User: I have a nanobody designed against a nucleotidyltransferase from the Patescibacteria group, possibly just one domain of it.

Target: MKRNPKLFIADIFESIELIEKHINGLTYNEFLKDITAQDAVIRRFEIIGEATKNVPDYIKQEHMQIPWKQMAGMRDMLTHEYFGIVTKRIWDTIKKDLPKLKKQIEKILEEFKIS

Starting nanobody: QVQLVESGGGLVQAGDSLRLSCAASGRTFSNYYVGWFRQALGKEREFVAVIDWSDGFTYYTDSVKGRFTISRDNAKNTVYLQMNSLKPEDTAVYYCARLEDEDDGLYLLGPLKTYWGQGTQVTVSS

Predicted starting complex, target first:
Amino acid sequence: MKRNPKLFIADIFESIELIEKHINGLTYNEFLKDITAQDAVIRRFEIIGEATKNVPDYIKQEHMQIPWKQMAGMRDMLTHEYFGIVTKRIWDTIKKDLPKLKKQIEKILEEFKIS
Amino acid sequence: QVQLVESGGGLVQAGDSLRLSCAASGRTFSNYYVGWFRQALGKEREFVAVIDWSDGFTYYTDSVKGRFTISRDNAKNTVYLQMNSLKPEDTAVYYCARLEDEDDGLYLLGPLKTYWGQGTQVTVSS
């Protein structure tokens, strides 16, 4: 029996919510100095990557506007060091990309509710 | 398609200044970074400075902070590296580099693709 894919989608959604919570009220300069917040956010991106690898292809094909490949590969980017750029890219992803992604993931969860 | 043309290298004395130029081109629909790396004889290529083209964020390796300044001229699509108080250990081939997401746009943390210039020699004699 295949695992219920709703669980992997829910893990992605929860991780996005936790990232938002960890950076709530911070400026970029505060985030840059807050190693605890950085580590918490990085861990949540890793969880998103692992959950994405388990999302079935049929869901990914129904939602091709979602960057599934990039989401699954986030860990590789976190290990390459161009000092300062990684932290800036994490912050920009949170501020610029996550709000749209959150809505897209929530839509998938609602589709499970209807069916 | 990315094309990078460096200029401004040369031979100078310790304490002198040089300004490197890199004419860079890129897609208007994606974020990217333009930076400088250097490689001294017998060493690995190392990061020097970077500028985020979209918002002007800059970052420098510790050994050049306070001496080097990276800047951009959007009208000329050019990045500059102003190098002040040069030291013999700054001697290297300096490479302009453009770092951009392999995907087009503001998608999540993906790998960066790097495009390199051909390099310009900077030699600082004591």

How does it sit?

Expert: All structures and binding effects here are predictions, not measurements. Numbering runs sequentially along each chain, without an antibody scheme.

The binder lies against a mostly helical surface. Its CDR3 meets target P67, Q70, M74, M77, R89 and T93, with binder D101 forming a salt bridge to R89. In CDR2, D52 and D55 pair with target K88, though both lie near the like-charged target D92. Binder Y33 and V50 cover target I85, while framework F37 rests on target loop residue Y82.

User: Binder L99 rests on target Y82, which binder T114 only grazes. Would you expect L99A with T114K to destabilise the complex?

Expert: Yes, the complex is likely destabilised, and no reliable pose emerges. Alanine may leave Y82 uncovered, or lysine may bring an unwelcome charge, but the effects cannot be separated. The starting sequence remains the working design.

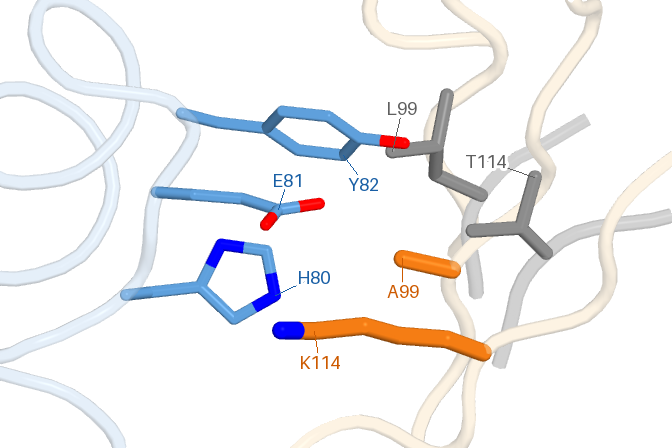
L99A and T114K near target H80, E81 and Y82, with old side chains gray, new ones orange and target residues blue. In every panel, a dashed line is a polar contact in that particular model; the text counts only contacts that most of the models share.

User: Binder Y107 lies against target P67. Would Y107W disrupt binding?

Expert: No, it is predicted to enhance binding. Tryptophan keeps P67 and extends to target Q70, M71, M74, T93, D97 and L101, while binder L108 gains target K96 and D97. The larger ring probably buries nonpolar surface between helices that tyrosine leaves open. Y107W joins the working design.

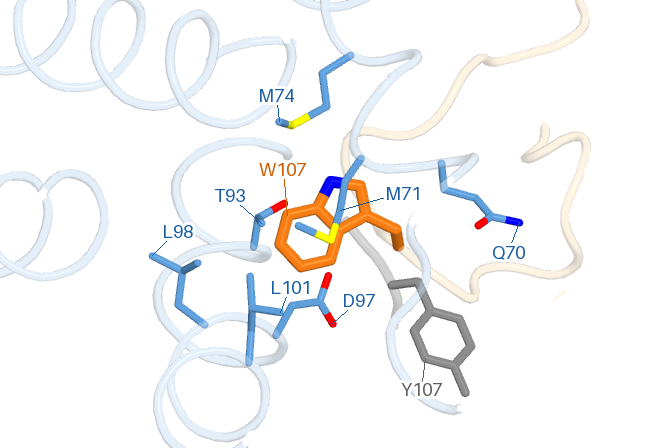
Y107W among target Q70, M71, M74, T93, D97 and L101.

User: Binder L109 nestles among target F45, M74, L78, R89, I90 and T93. Is it true that L109F would leave binding unaffected?

Expert: No, predicted binding drops. Phenylalanine reaches target M77 but loses F45, and binder W107, L108 and L112 lose target M71, T93 and M77 respectively. In this setting the rigid ring seems to fit less well than leucine and to nudge its neighbours. Leucine stays.

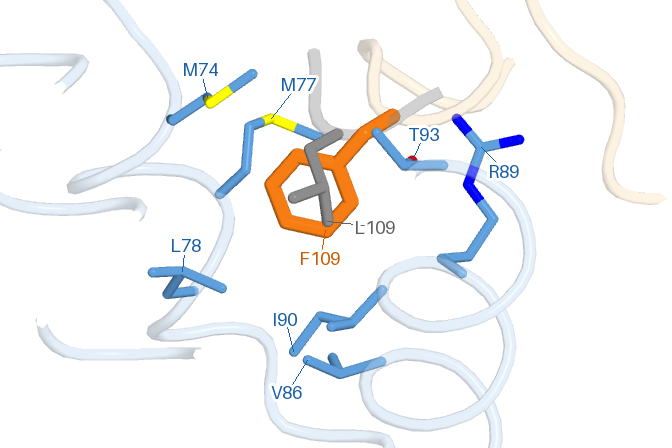
L109F beside target M74, M77, L78, R89, I90 and T93.

User: Binder F57 touches target Y28 and K88, and T114 skims target Y82. Is F57Y with T114M a gain-of-affinity change?

Expert: No, predicted affinity is about unchanged. The new hydroxyl hydrogen-bonds to Y28. Methionine meets target F83, as do binder F37 and L99, though L99 leaves Y82. These gains may just repay the lost contact and the water displaced from the hydroxyl. Neither mutation is kept.

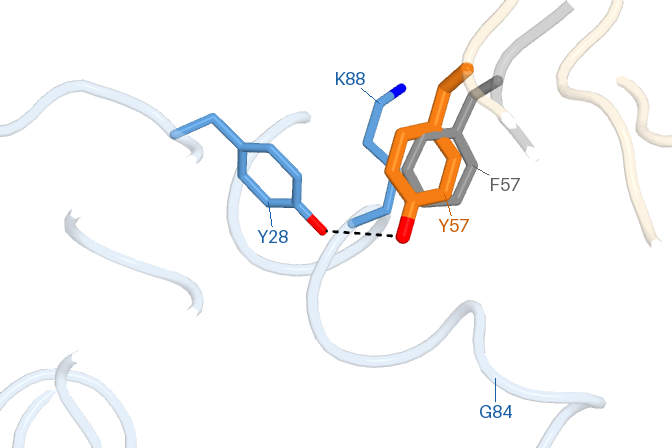
F57Y with target Y28, G84 and K88.

User: Binder L108 lies along target D92, T93, K96 and D97, with backbone hydrogen bonds to target R89 and D97. Is L108H better, worse or the same as the working design?

Expert: Better, by prediction. Histidine keeps those contacts and adds a side-chain hydrogen bond to D97, and binder G110 regains a backbone bond to R89. This helix face is polar and charged, so a ring that both packs and donates a hydrogen bond plausibly suits it better than leucine. L108H is carried forward.

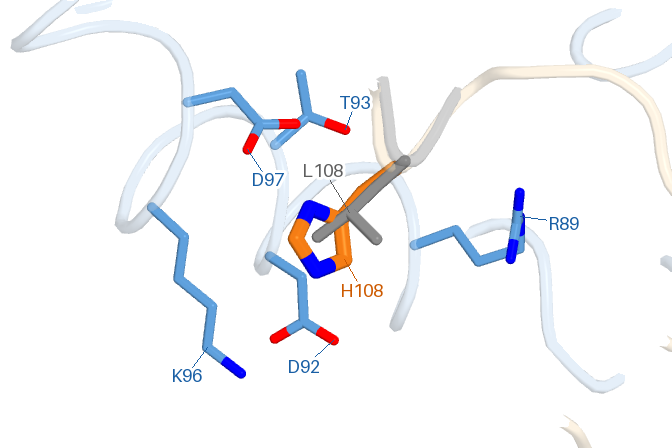
L108H against target R89, D92, T93, K96 and D97.

User: With H108 present, binder L109 keeps its pocket by target F45 and I90, and its backbone bonds to target T93. Would you expect L109F to destabilise this complex?

Expert: Yes, it is likely destabilised. The ring picks up target M77 and V86 and the backbone bond survives, but packing against F45 and T93 goes. Binder H108 also slips off T93. Histidine next door apparently does not make this pocket suit phenylalanine, and the working design is unchanged.

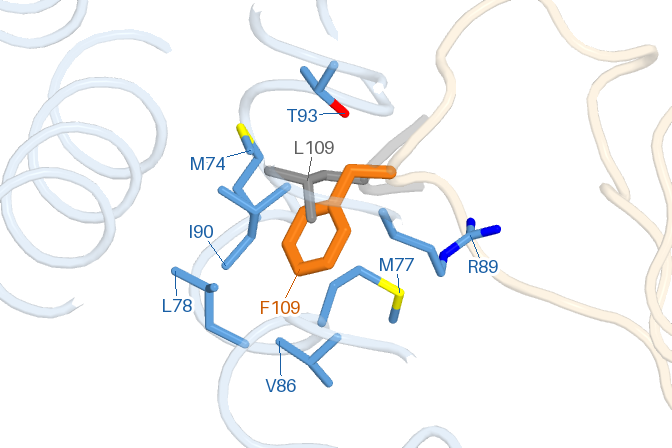
L109F with target M74, M77, L78, V86, R89, I90 and T93.

User: Binder F57 still contacts target Y28 and K88, and L109 occupies the same pocket. Would F57W together with L109F disrupt binding?

Expert: No, the pair enhances predicted binding, and both enter the working design. W57 trades Y28 for target I85 while keeping K88. F109 now sits differently, leaving target F45, R89 and I90 for P67, Q70, M71 and D97 while retaining M74, L78 and T93. It takes over Q70 and M71 from binder W107, which reaches target K100. Binder V50 gains target F83 and binder D55 pairs with target K96, though the D101 salt bridge is lost.

Since L109F alone is unfavourable, W57 may allow a seating that suits the ring, but F57W is not tested alone on this background.

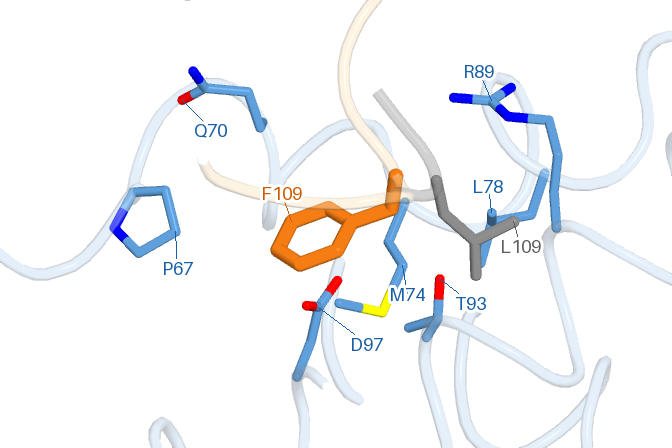
L109F with target P67, Q70, M74, L78, R89, T93 and D97.

User: Binder G105 has no lasting target contact. Is it true that G105N would leave binding unaffected?

Expert: No, predicted binding falls sharply. Asparagine merely brushes target Q70, binder D103 loses its hydrogen bond there, and binder V50 and L99 leave target F83. Glycine may permit a CDR3 bend that asparagine holds less easily, so it stays.

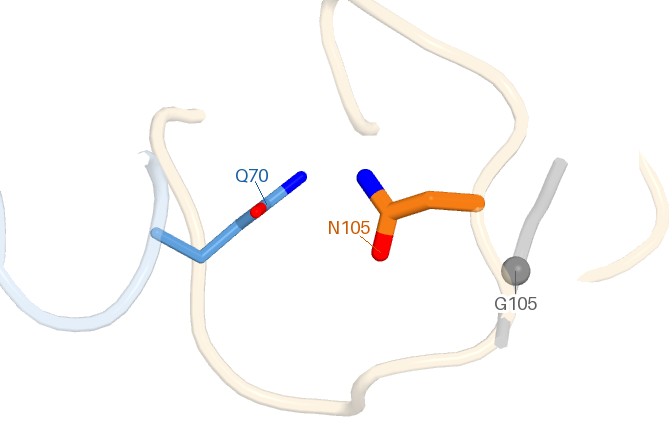
G105N beside target Q70.

User: Binder D55 pairs with target K88 and K96 near D92, and F109 fills the patch around target M71, M74 and L78. Does D55N with F109Q gain affinity?

Expert: No, predicted affinity is greatly reduced, with no dependable pose. Asparagine gives up the charge behind the salt bridges, and glutamine puts a polar amide into largely nonpolar surroundings. Either could be responsible, and both are dropped.

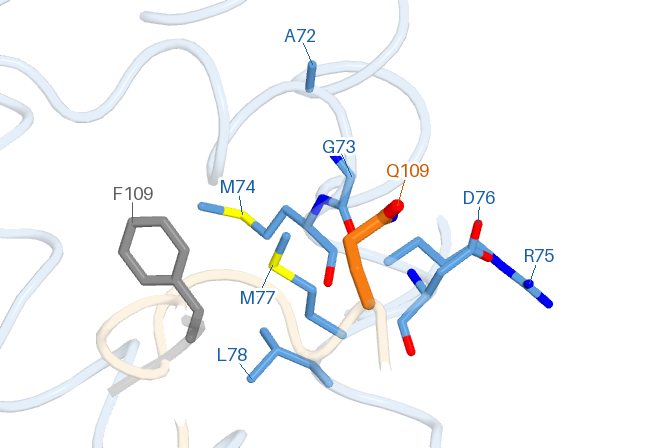
F109Q, with the variant laid onto the earlier pose, near target M74, M77 and L78.

User: Neither D101 nor G105 of the binder now touches the target consistently. Is D101P with G105N better, worse or the same?

Expert: Worse, as modelled, so neither is kept. Proline makes no lasting contact and asparagine just grazes target Q70. Binder F109 loses target P67, V50 loses target F83, and W107 moves from target K100 toward M71 and M74. Both mutations restrict the backbone, which may reshape CDR3.

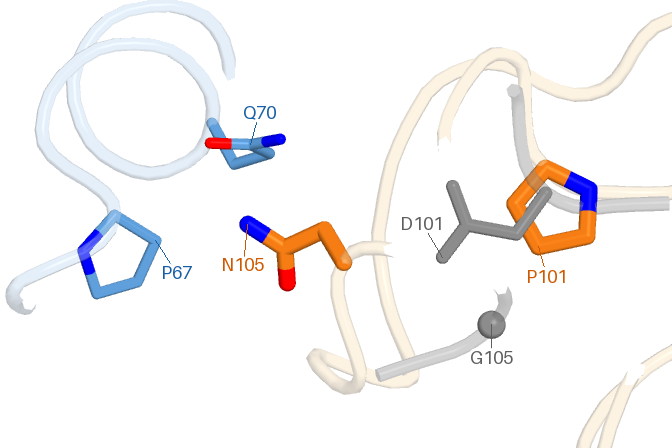
G105N and D101P near target P67 and Q70, with the old binder laid onto the new pose.

User: Binder F29, in CDR1, makes no regular contact with the target. Would you expect F29S to destabilise the complex?

Expert: Yes, it is likely destabilised by a wide margin. Serine makes no contact either, yet the binder loses its links from V50, D55 and W107 to target F83, K96 and K100. Phenylalanine here often anchors CDR1 into the nanobody core, so the effect may be structural. F29 stays.

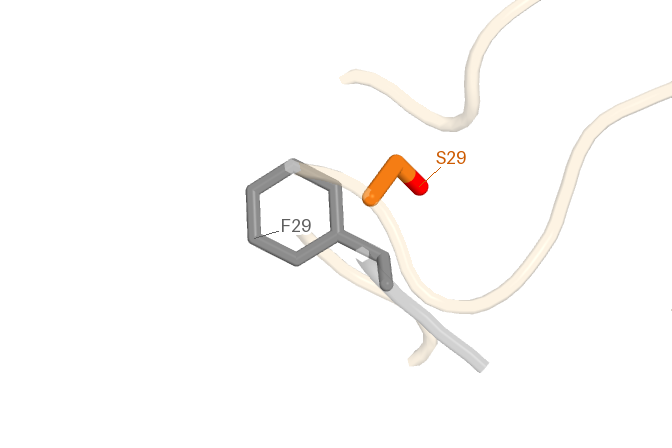
F29S, with no target residue close enough to draw.

User: Would D101P alone, replacing that non-contacting binder aspartate, disrupt binding?

Expert: Yes, predicted binding is severely disrupted, and D101 stays. Proline stays clear of the target, but binder F109 loses target P67 and Q70, and W107 shifts away from target K100. A constrained loop is again a plausible cause. The contacts do not explain why D101P and G105N each fare worse alone than together.

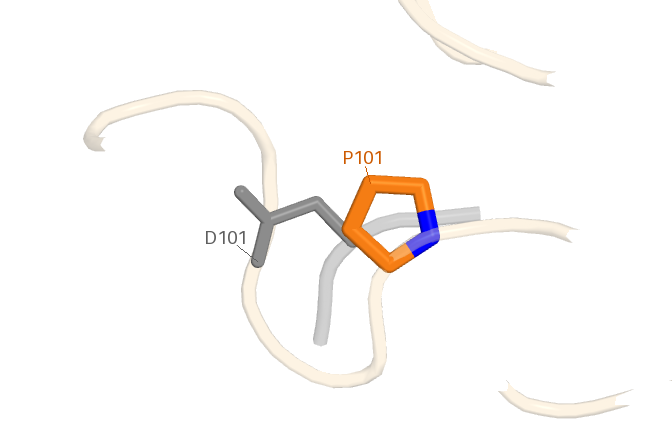
D101P, with no target residue within drawing range.

User: Binder H108 hydrogen-bonds to target D97, and F109 spans target P67, M71, M74 and L78. Is it true that reverting both, H108L and F109L, would leave binding unaffected?

Expert: No, computed binding drops steeply. L108 keeps the backbone bonds but cannot make the side-chain one, and L109 returns to the pocket by target F45 and I90. Binder contacts from V50 to target F83 and D55 to target K96 disappear. W57 remains, so it seems insufficient without these CDR3 residues. The reversions are discarded.

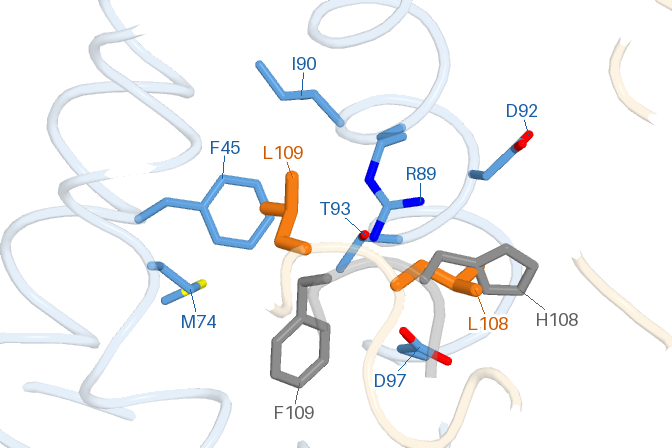
H108L and F109L with target F45, M74, R89, I90, D92, T93 and D97.

User: Binder G110 bonds through its backbone to target R89. Is G110W a gain-of-affinity mutation?

Expert: No, it greatly reduces predicted affinity. The bond is lost, and tryptophan only skims target Q70, E81 and R89. Binder F37, F47 and V50 all leave target F83. There is probably no room for a bulky side chain where the loop runs so close to the target. Glycine stays.

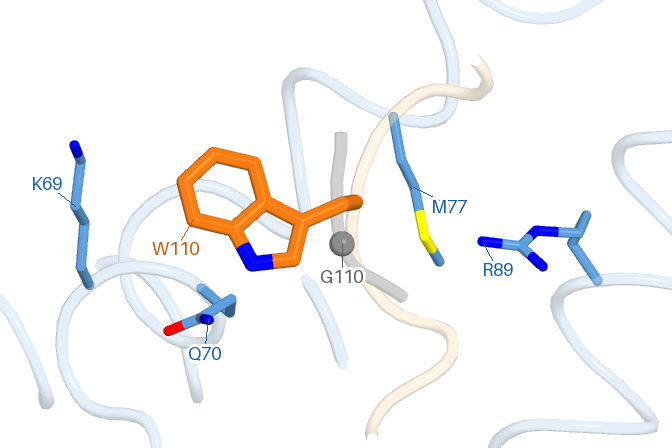
G110W near target K69, Q70, M77 and R89.

User: Binder Y33 covers target I85 and R89, while F109 lies against target M71, M74 and L78. Is Y33N with F109K better, worse or the same?

Expert: Much worse in the predictions, which settle on no convincing pose. Asparagine removes an aromatic cover, and lysine brings charge into a mostly hydrophobic patch. Their shares of the loss are unknown, and neither is adopted.

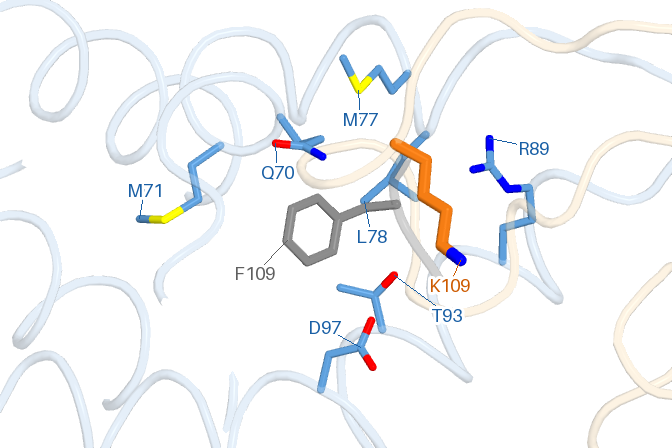
F109K, with the variant laid onto the earlier pose, near target Q70, M71, M77, L78, R89, T93 and D97.

User: Binder G110 and L112 both hold target R89, by a backbone bond and by packing. Would you expect G110H with L112G to destabilise the complex?

Expert: Yes, it is likely destabilised heavily, and the pair is rejected. Neither new residue keeps a stable contact, and the pose shifts. Binder Y33 and D101 form polar links to R89, but V50 loses target F83 and I85. Crowding at 110, lost packing at 112, or both could explain it.

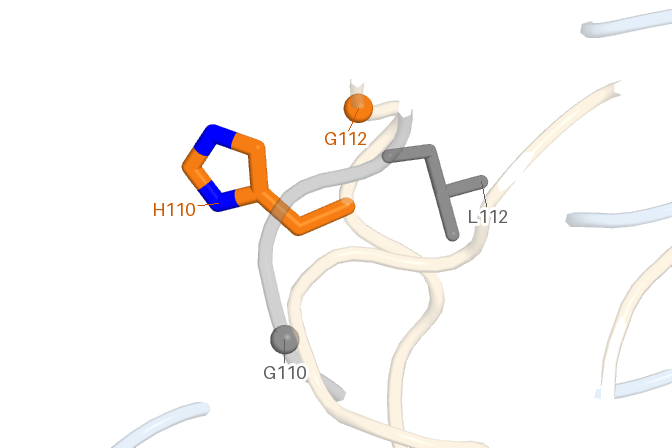
G110H and L112G, with the old binder laid onto the new pose and no target residue close enough to draw.

User: Binder W57 lies over target I85 and K88. Would W57I disrupt binding?

Expert: Yes, predicted binding is strongly disrupted. Isoleucine keeps K88 but loses I85, and binder V50 leaves target F83. The smaller, branched side chain probably cannot span this surface as a broad ring does. W57 stays.

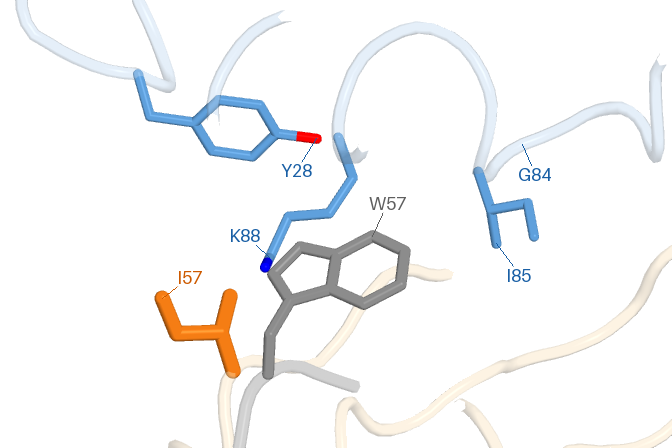
W57I with target Y28, G84, I85 and K88.

User: Which design comes out best, and what does this target want?

Expert: The best carries F57W, Y107W, L108H and L109F. It is predicted to bind far better than the start, with moderate confidence in the interface.

Final nanobody: QVQLVESGGGLVQAGDSLRLSCAASGRTFSNYYVGWFRQALGKEREFVAVIDWSDGWTYYTDSVKGRFTISRDNAKNTVYLQMNSLKPEDTAVYYCARLEDEDDGLWHFGPLKTYWGQGTQVTVSS

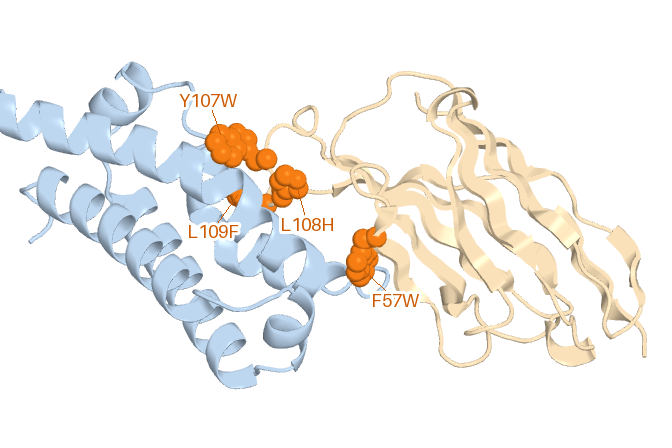
The whole final complex, target pale blue and binder pale orange, with side chains that differ from the start as orange spheres.

The predictions favor large rings in CDR3: tryptophan at binder 107 by target P67, histidine at 108 bonding to target D97, and phenylalanine at 109 over target M71, M74 and L78. That phenylalanine is favored only alongside tryptophan at 57, which covers target I85 and K88, and leucine fares better without it.

The best design also keeps binder D52 and D55 facing target lysines, Y33 over target I85, and F37, F47, V50 and L99 around target F83, though these are not tested singly. Restoring the salt bridge from binder D101 to target R89 is not enough, since several much poorer variants have it.

The predictions argue against bulk at binder 110, a smaller aliphatic residue at 57 and, less certainly, polar or charged residues at 109. They also favor keeping binder F29, D101 and G105, which make no lasting target contact but probably shape the loops that do.